# Designing a nanobody against a carboxymuconolactone decarboxylase-like protein

The target is a carboxymuconolactone decarboxylase-like domain-containing protein from Pseudomonadota.

Target sequence: MSRISPLSAPYPQDIQTAFDRIMGPGVPPLVLFSTLAKSERAWRKFMGGSLLDGSVLTLRQRELVINRVCARTGCEYEWGVHVLAFSKAAGLSREDIAETLRYPLNGTHWSADEAALLSTIDSLHDRATLSTAEFELAREHLNEEQILEVLMLAGFYRTVSYIANGLDLPLEKHAARFSAFNPG

Starting nanobody, numbered sequentially rather than by an antibody scheme: QVQLVESGGGSVQAGGSLRLSCVASGDIDDFAILGWFRQAPGKEREGVAALNTIYDSTYYADSVKGRFTVSLDNAKNTVYLQMNSLKPEDTALYYCAARLEGFFFSLDPKDWDYWGQGTQVTVSA

This is the structural model for those sequences.
């Protein structure tokens, strides 16, 4: 049971229009969206802060970052939504998805550039910073603009994790589950 | 490699009906959204109808609501567009399209992953 009751239909027209643009007509909003819509300010800042439009990262890189943040925070809600919504287009195999859950990282699974990307997320999760050596390793594979994007994504999806976990949001019916993906 | 192949286009008088078919290679259930676009001469390609296979919901452009129906036959790997009460303004090249990920909605053609070559529909007055 969500700790804050989501906004219920019928929605104010501006909210309904936004939900229809995101989900399509006849599709219910995510609980995350209807919960944030309880506050105009929260909703506006969430929508304005999205990094899901055009990116200096590939879709695969973006989704690896997001999935790893959510895996490390235990945010099954958002991990599951992103696996459902983006994994096929991002080129993530079933094994890739399962390996986002493994800690520590499986060094024989990920290429050097993807291991650097994912280890950056682990460092941010564990210590909220990068050592000089960790930053230099990331820079071997990512330019400065891409590193900024990675840091911003990590922070944004930590915020999403706080909302989903902190409010005990019910999992979306069709979203992927941690239990369906067991790293070998 | 995904391929979409449309059929069923042709000429019909106003008030008539046509059914377009789009056969997909591979399992059609692998696509989150299946849909139909059209492009009249001198106009932008526009979304006509779409089926969200995750939520079993449909979209129709206002100009075709009540006249067109999109449907899916999983056994035949085929999406259909039933077009009734056709009007001359429905004359266009009709394209089948698909999105691998379509959880979030879009009618921008750039957001659609796979396209057929199109089938012509001509409606005479």
């Amino acid at each position: 049971m969500s700790r804050i009751s989501p906004l219920s239909a019928p929605y104010p027209q501006d909210i309904q229009t936004a939900f229809d643009r995101i989900m399509g007509p006849g599709v219910p909003p995510l609980v995350l969206f209807s919960t944030l819509a309880k506050s105009e300010r929260a909703w506006r800042k969430f929508m304005g802060g999205s990094l899901l439009d055009g990116s200096v990262l590939t879709l695969r890189q973006r989704e690896l970052v997001i999935n790893r943040v959510c895996a490390r925070t235990g945010c099954e809600y958002e991990w599951g939504v992103h696996v459902l919504a983006f994994s096929k287009a991002a080129g993530l195999s079933r094994e890739d998805i399962a390996e986002t859950l493994r800690y520590p990282l499986n060094g024989t699974h990920w290429s050097a550039d993807e291991a650097a990307l994912l280890s950056t997320i682990d460092s941010l999760h564990d210590r909220a910073t990068l050592s000089t050596a960790e930053f230099e390793l990331a820079r071997e594979h990512l330019n400065e603009e891409q590193i900024l994007e990675v840091l911003m994504l990590a922070g944004f999806y930590r915020t999403v994790s706080y909302i989903a976990n902190g409010l005990d949001l019910p999992l979306e019916k069709h979203a992927a589950r941690f239990s369906a993906f067991n790293p070998g | 490699q995904v391929q979409l192949v449309e059929s069923g286009g042709g000429s019909v008088q106003a008030g008539g009906s046509l059914r377009l078919s789009c056969v997909a290679s591979g399992d059609i259930d692998d696509f989150a959204i299946l849909g139909w676009f059209r492009q009249a001469p001198g106009k932008e390609r526009e979304g006509v109808a779409a089926l969200n296979t995750i939520y079993d919901s449909t979209y129709y452009a206002d100009s075709v609501k009540g006249r067109f129906t999109v449907s899916l036959d999983n056994a035949k790997n085929t999406v259909y567009l039933q077009m009734n009460s056709l009007k001359p303004e429905d004359t266009a090249l009709y394209y089948c399209a698909a999105r691998l990920e379509g959880f979030f909605f879009s009618l921008d053609p750039k957001d659609w992953d796979y396209w057929g070559q199109g089938t012509q529909v001509t409606v005479s007055a």

Nothing here is measured in a lab: every structure and every effect is a computational prediction.

## Position 53 in CDR2

The first candidate carries T53->I in the binder's CDR2, where the threonine makes no steady contact with the target. The substitution is predicted to be harmful, and the starting design remains the parent, the running best on which each candidate is built. The variant has no reliable binding pose, a result that the contacts leave unexplained.

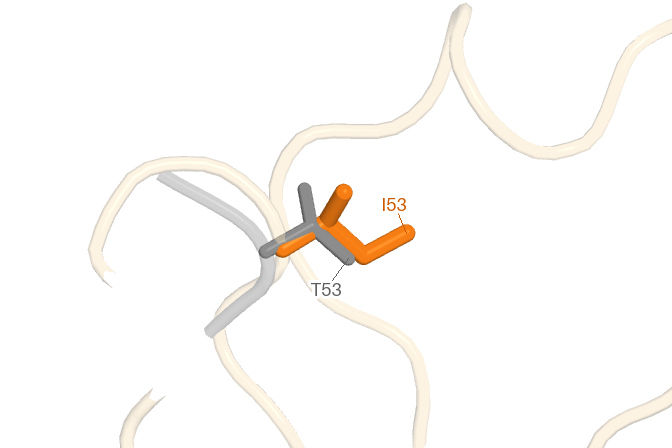
T53->I overlaid on the parent's pose, with the old side chain gray and the new one orange; target residues, blue in these close-ups, are too distant to appear here. The close-ups each come from a single predicted structure, whose polar contacts are dashed; the text follows the consensus of the predictions, so the two can differ.

## CDR3 and the target's helices

L100->W changes a CDR3 leucine that rests against K88, on one of the target's helices. The prediction is that this is harmful, so leucine stays. The tryptophan variant cannot be placed with confidence. Leucine can lie along the greasy stem of a lysine, whereas a rigid double ring may need more room than this spot offers.

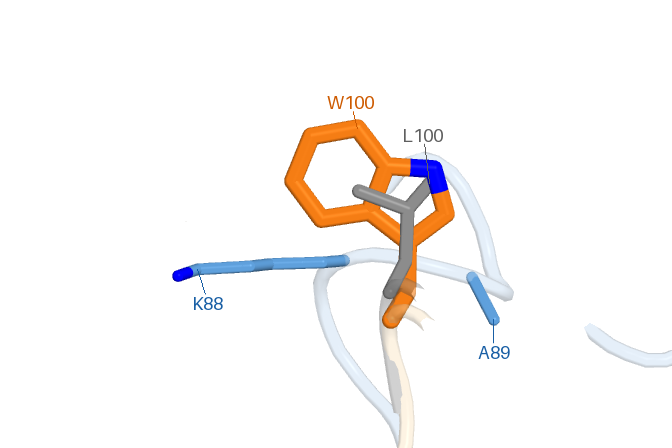
L100->W overlaid on the parent's pose, beside target K88 and A89.

Further along CDR3, F104 nestles among the target's I22, M23, L30, F33, A85 and F86. Adding a hydroxyl with F104->Y is predicted to be harmful, and the parent is unchanged. No dependable pose emerges. These surroundings are hydrophobic, so the hydroxyl would probably give up its water without finding a hydrogen-bond partner.

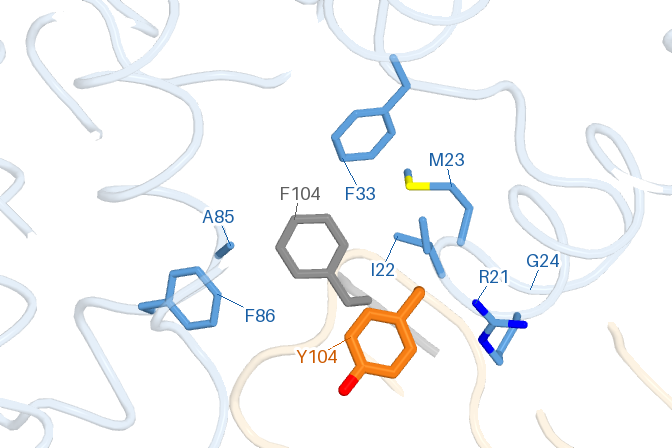
F104->Y overlaid on the parent's pose, with target residues including I22, M23, F33 and F86.

Its neighbor F103 lies against target M23, L30, L84 and A85. The candidate with F103->I comes out as helpful in the prediction and becomes the parent. Isoleucine keeps L30, L84 and A85 while letting go of M23. A smaller aliphatic side chain may fit this patch more comfortably than a flat ring, even though it reaches less of the target.

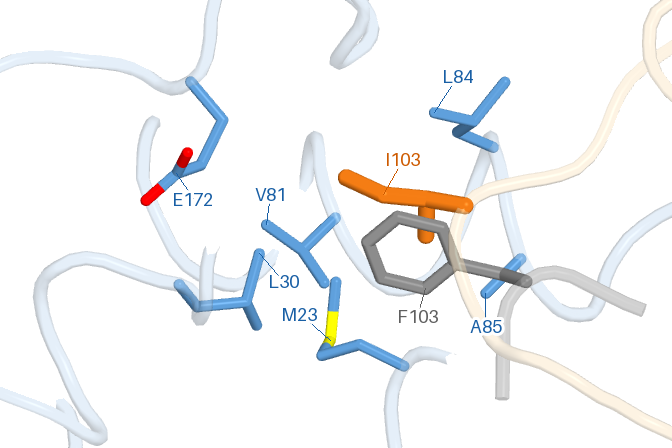
F103->I with target residues including M23, L30, L84 and A85.

## Position 53 in CDR2, revisited

T53->I now returns on the parent containing I103, where the threonine still has no lasting target contact. This time it is predicted to be helpful, and it is carried forward. Isoleucine makes no steady contact either, so any benefit is presumably indirect, perhaps through the shape of CDR2. The two tests differ only at binder position 103, which shows how much a predicted effect can depend on its background.

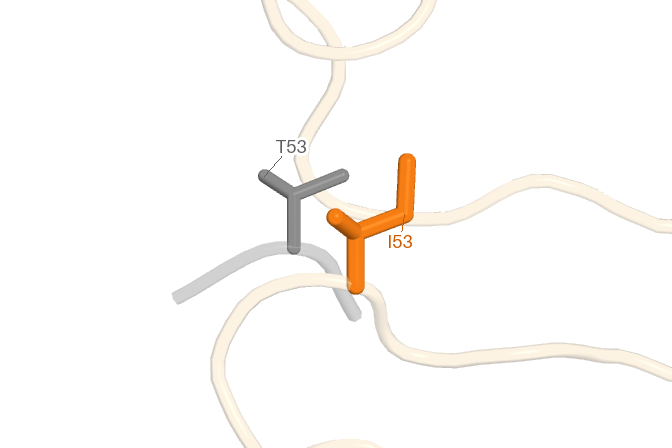
T53->I, with no target residue near enough to be drawn.

## Aromatic side chains in CDR3 and CDR2

In this parent, the binder's F104 touches target V81 as well as I22, M23, L30, F33, A85 and F86. F104->Q is predicted to be very harmful and is dropped. The modelled complex loses its well-defined pose. Together with the tyrosine result, this suggests that the pocket is a poor home for polar groups, and glutamine also gives up the ring's broad nonpolar surface.

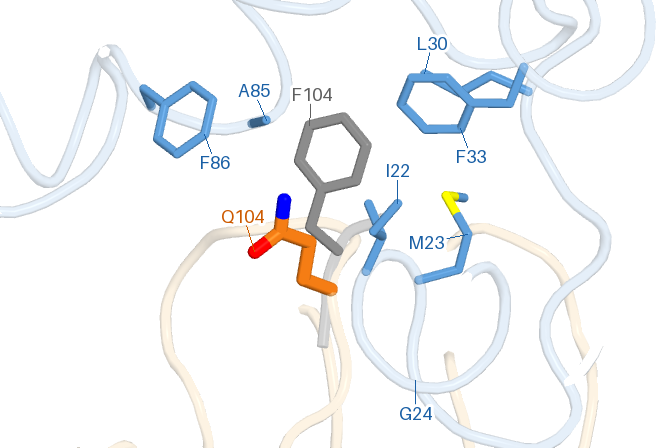
F104->Q among target residues including I22, M23, L30, F33 and F86.

Over in CDR2, Y59 leans on P25 in a target loop. Replacing it through Y59->I is strongly harmful by prediction, so tyrosine remains. The candidate has no trustworthy pose. Aromatic rings stack well against proline, and a short, branched isoleucine may be unable to offer the same face.

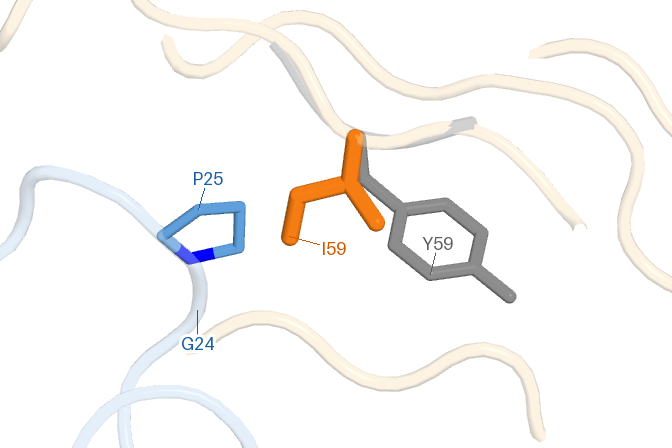
Y59->I overlaid on the parent's pose, near target G24 and P25.

F105, in CDR3, contacts target M23 and G24 and makes a backbone-to-backbone hydrogen bond with I22. For F105->L, the predicted effect is again very harmful, and the parent stands. Its pose is uncertain. Leucine has the same backbone groups and is also hydrophobic, so the ring's size or shape is probably what matters. A flat side chain can lie close against the exposed backbone of a glycine.

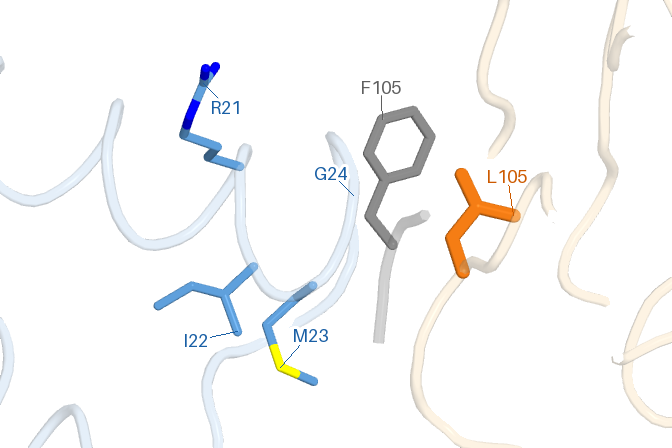
F105->L beside target R21, I22, M23 and G24.

## Around the target's G24 to V27 loop

The binder's S57, in CDR2, sits against target G26 and hydrogen-bonds to the backbone of P25. S57->R is predicted to be harmful and is not kept. Arginine bonds to the backbone of G26 instead and touches G26 and V27, while the binder's F104 loses target V81. The long side chain may nudge the nanobody out of its best seat, so that new contacts here come at a cost elsewhere.

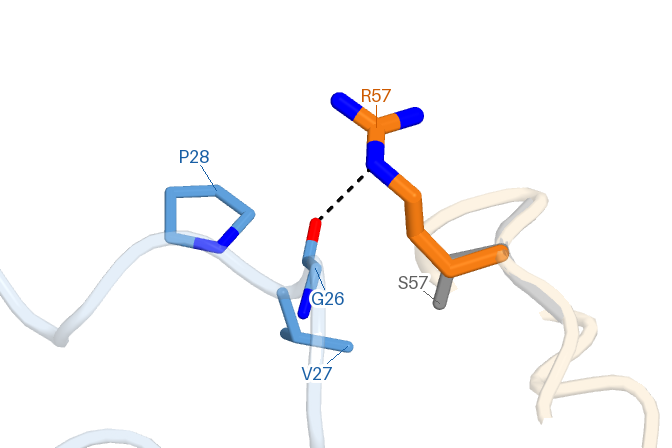
S57->R with the parent overlaid on the new pose, beside target G26, V27 and P28.

F105->M replaces the CDR3 ring that lies on target M23 and G24, at the residue whose backbone bonds to I22. The prediction rates it severely harmful, and phenylalanine is retained. No convincing pose is found. Methionine is longer and more flexible than leucine, yet neither stands in for the ring, which strengthens the inference that this site prefers an aromatic surface.

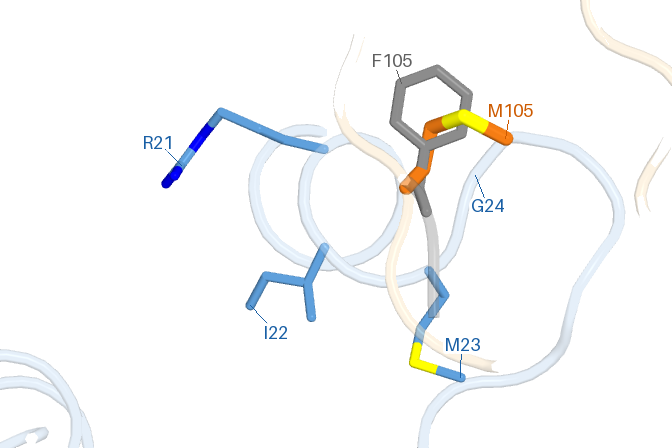
F105->M beside target R21, I22, M23 and G24.

## CDR3 along the helix from L84 to K88

The binder's I103 contacts target L30, L84 and A85, and I103->L moves its branch point one carbon further from the backbone. This is predicted to be helpful, giving a new parent. Leucine touches L30 and L84 but no longer A85. The contacts alone don't account for the gain; leucine may fit better or allow the loop a more relaxed backbone.

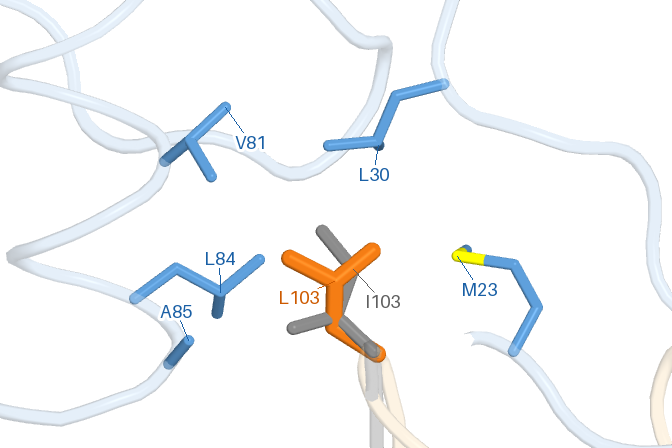
I103->L with target M23, L30, V81, L84 and A85.

D113, late in CDR3, forms a salt bridge with target K88. The candidate carrying D113->L is predicted to be harmful, so the aspartate stays. Leucine finds no steady partner on the target, and although the binder's L103 picks up M23, that does not compensate. The likely cost is the lost charge pairing with the lysine.

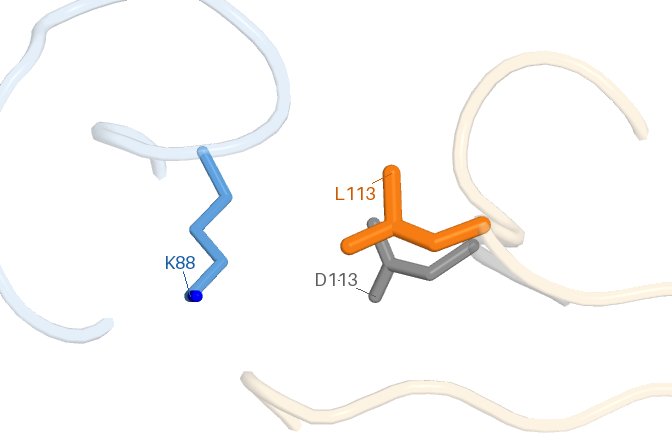
D113->L with the parent overlaid on the new pose, near target K88.

## CDR2 beside P25 and G26

S57->A removes the binder hydroxyl that bonds to the backbone of target P25, from a residue that also touches G26. It is predicted to be helpful and joins the parent. Alanine keeps the G26 contact without the hydrogen bond. That bond may have been worth little, since a surface hydroxyl can bond to water just as well. Taken with arginine, the result suggests that a small side chain suits this spot.

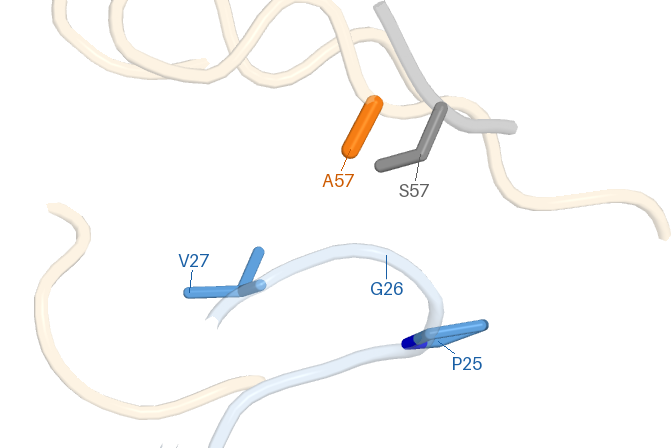
S57->A beside target P25, G26 and V27.

## CDR3 positions 100 and 102

G102 in the binder has no side chain and no steady target contact. With G102->L, the predicted effect is helpful, and this candidate takes over as parent. Leucine settles against target L84 and A85, and its backbone hydrogen-bonds to the backbone of A85. It plausibly covers unused hydrophobic surface while making the loop less floppy.

The whole pose shifts as well. The binder's D30, in CDR1, gains a salt bridge with target K88, and its Y55 trades target P28 for M23 and H174. Binder A57 leaves G26, and Y59 loses its firm contact with P25. The benefit may come from this rearrangement as much as from the leucine's own contacts.

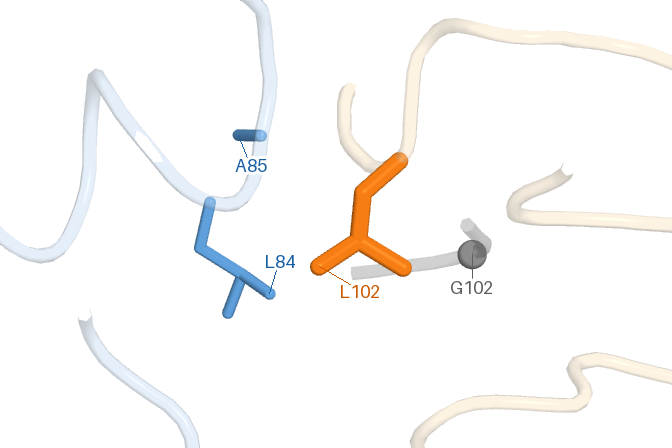
G102->L with target L84 and A85.

In the shifted pose, the binder's L100 rests on both K88 and A89 of the target. Shortening it with L100->V is predicted to be harmful, and leucine is kept. Valine still touches both residues, and binder D29 gains a backbone hydrogen bond to K88, but binder E101 loses target F86. Valine may hold the loop a little differently. With tryptophan also disfavored earlier, leucine looks like a good intermediate size.

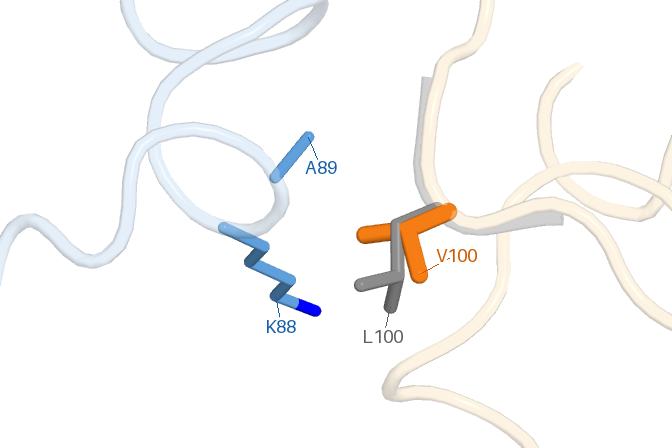
L100->V beside target K88 and A89.

## Facing the target's P25 and I22

The binder's Y59 now only grazes target P25. Y59->L is harmful according to the prediction, leaving the parent in place. Leucine actually makes a clearer contact with P25, so the contacts do not explain the loss. Both aliphatic replacements fall short, in different parents, which hints that tyrosine does more than touch proline, perhaps supporting the nanobody's own structure.

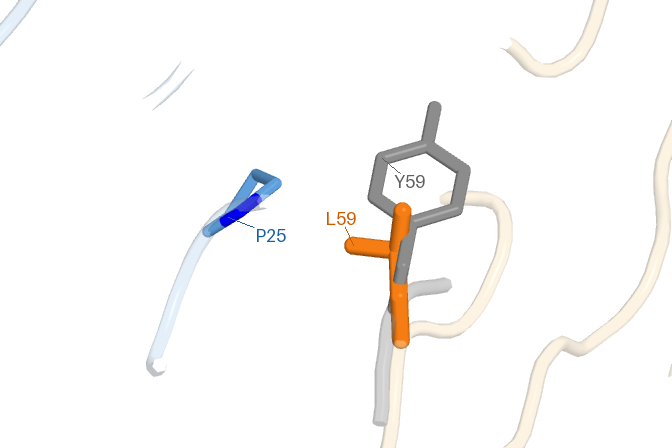
Y59->L near target P25.

F104 has also moved: it now contacts target I22, L52 and F86, and its backbone hydrogen-bonds to that of I22. F104->P is predicted to be harmless, with no clear gain, so the parent keeps phenylalanine. Proline touches only I22 and has no backbone NH to donate. However, binder L103 gains a contact with I22, and F105 takes up a backbone bond to it.

The neighbors seem to compensate, and proline brings no polar side chain into the site. Tyrosine and glutamine were tested before the pose shifted, so the ring may also simply matter less now.

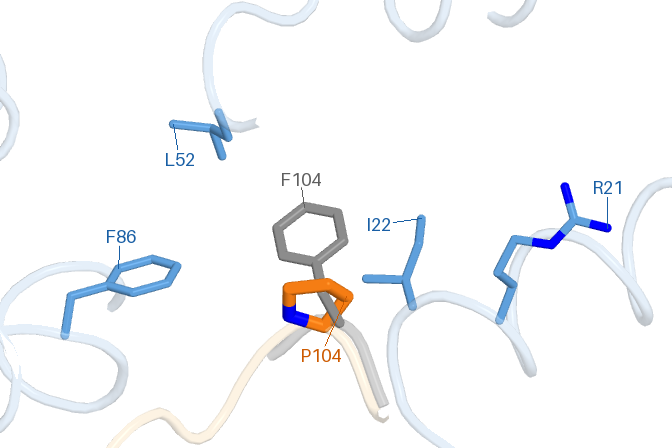
F104->P with target R21, I22, L52 and F86.

## The resulting complex

The best design overall carries T53->I, S57->A, G102->L and F103->L, the last reached by way of isoleucine. It is predicted to be far better than the start, with a confidently modelled interface.

Final sequence: QVQLVESGGGSVQAGGSLRLSCVASGDIDDFAILGWFRQAPGKEREGVAALNIIYDATYYADSVKGRFTVSLDNAKNTVYLQMNSLKPEDTALYYCAARLELLFFSLDPKDWDYWGQGTQVTVSA

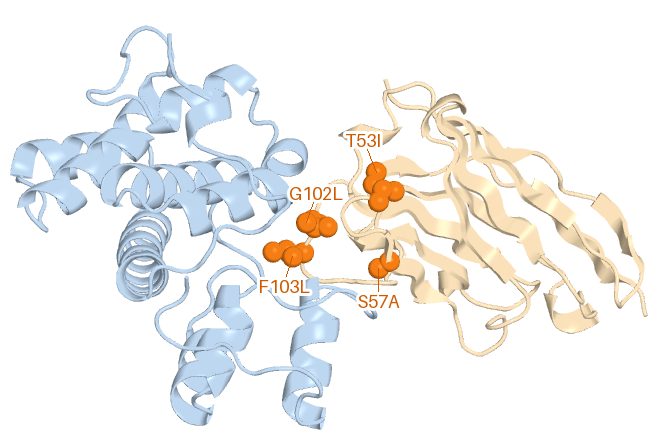
The whole final complex, with the target pale blue, the binder pale orange and the side chains that differ from the start as orange spheres.

## What this target wants from a binder

The predictions favor a hydrophobic CDR3 spread across two helical stretches of the target, R21 to M23 and L84 to A89. Leucine is preferred at binder position 100, against K88 and A89; at 102, against L84 and A85; and at 103, which ends up against M23, A85 and F86. Backbone hydrogen bonds tie binder L102, F104 and F105 to target A85, I22 and R21, respectively.

Position 104 does best with a nonpolar side chain, either phenylalanine or, in the final pose, proline. Position 105, over target G24 and P25, favors keeping its aromatic ring. Target K88 appears to welcome an acidic partner, supplied by D113 in an earlier pose and by D30 in the final one.

In CDR2, binder I54 and Y55 meet target H174, and Y55 also reaches M23 and V27, though neither position was varied. The predictions favor a small alanine at 57 and tyrosine at 59, while isoleucine at 53 helps only once F103 has been replaced. They argue against polar side chains at 104, leucine or methionine at 105, tryptophan or valine at 100, arginine at 57, aliphatic replacements at 59, and trading an acid paired with K88 for a hydrophobic residue.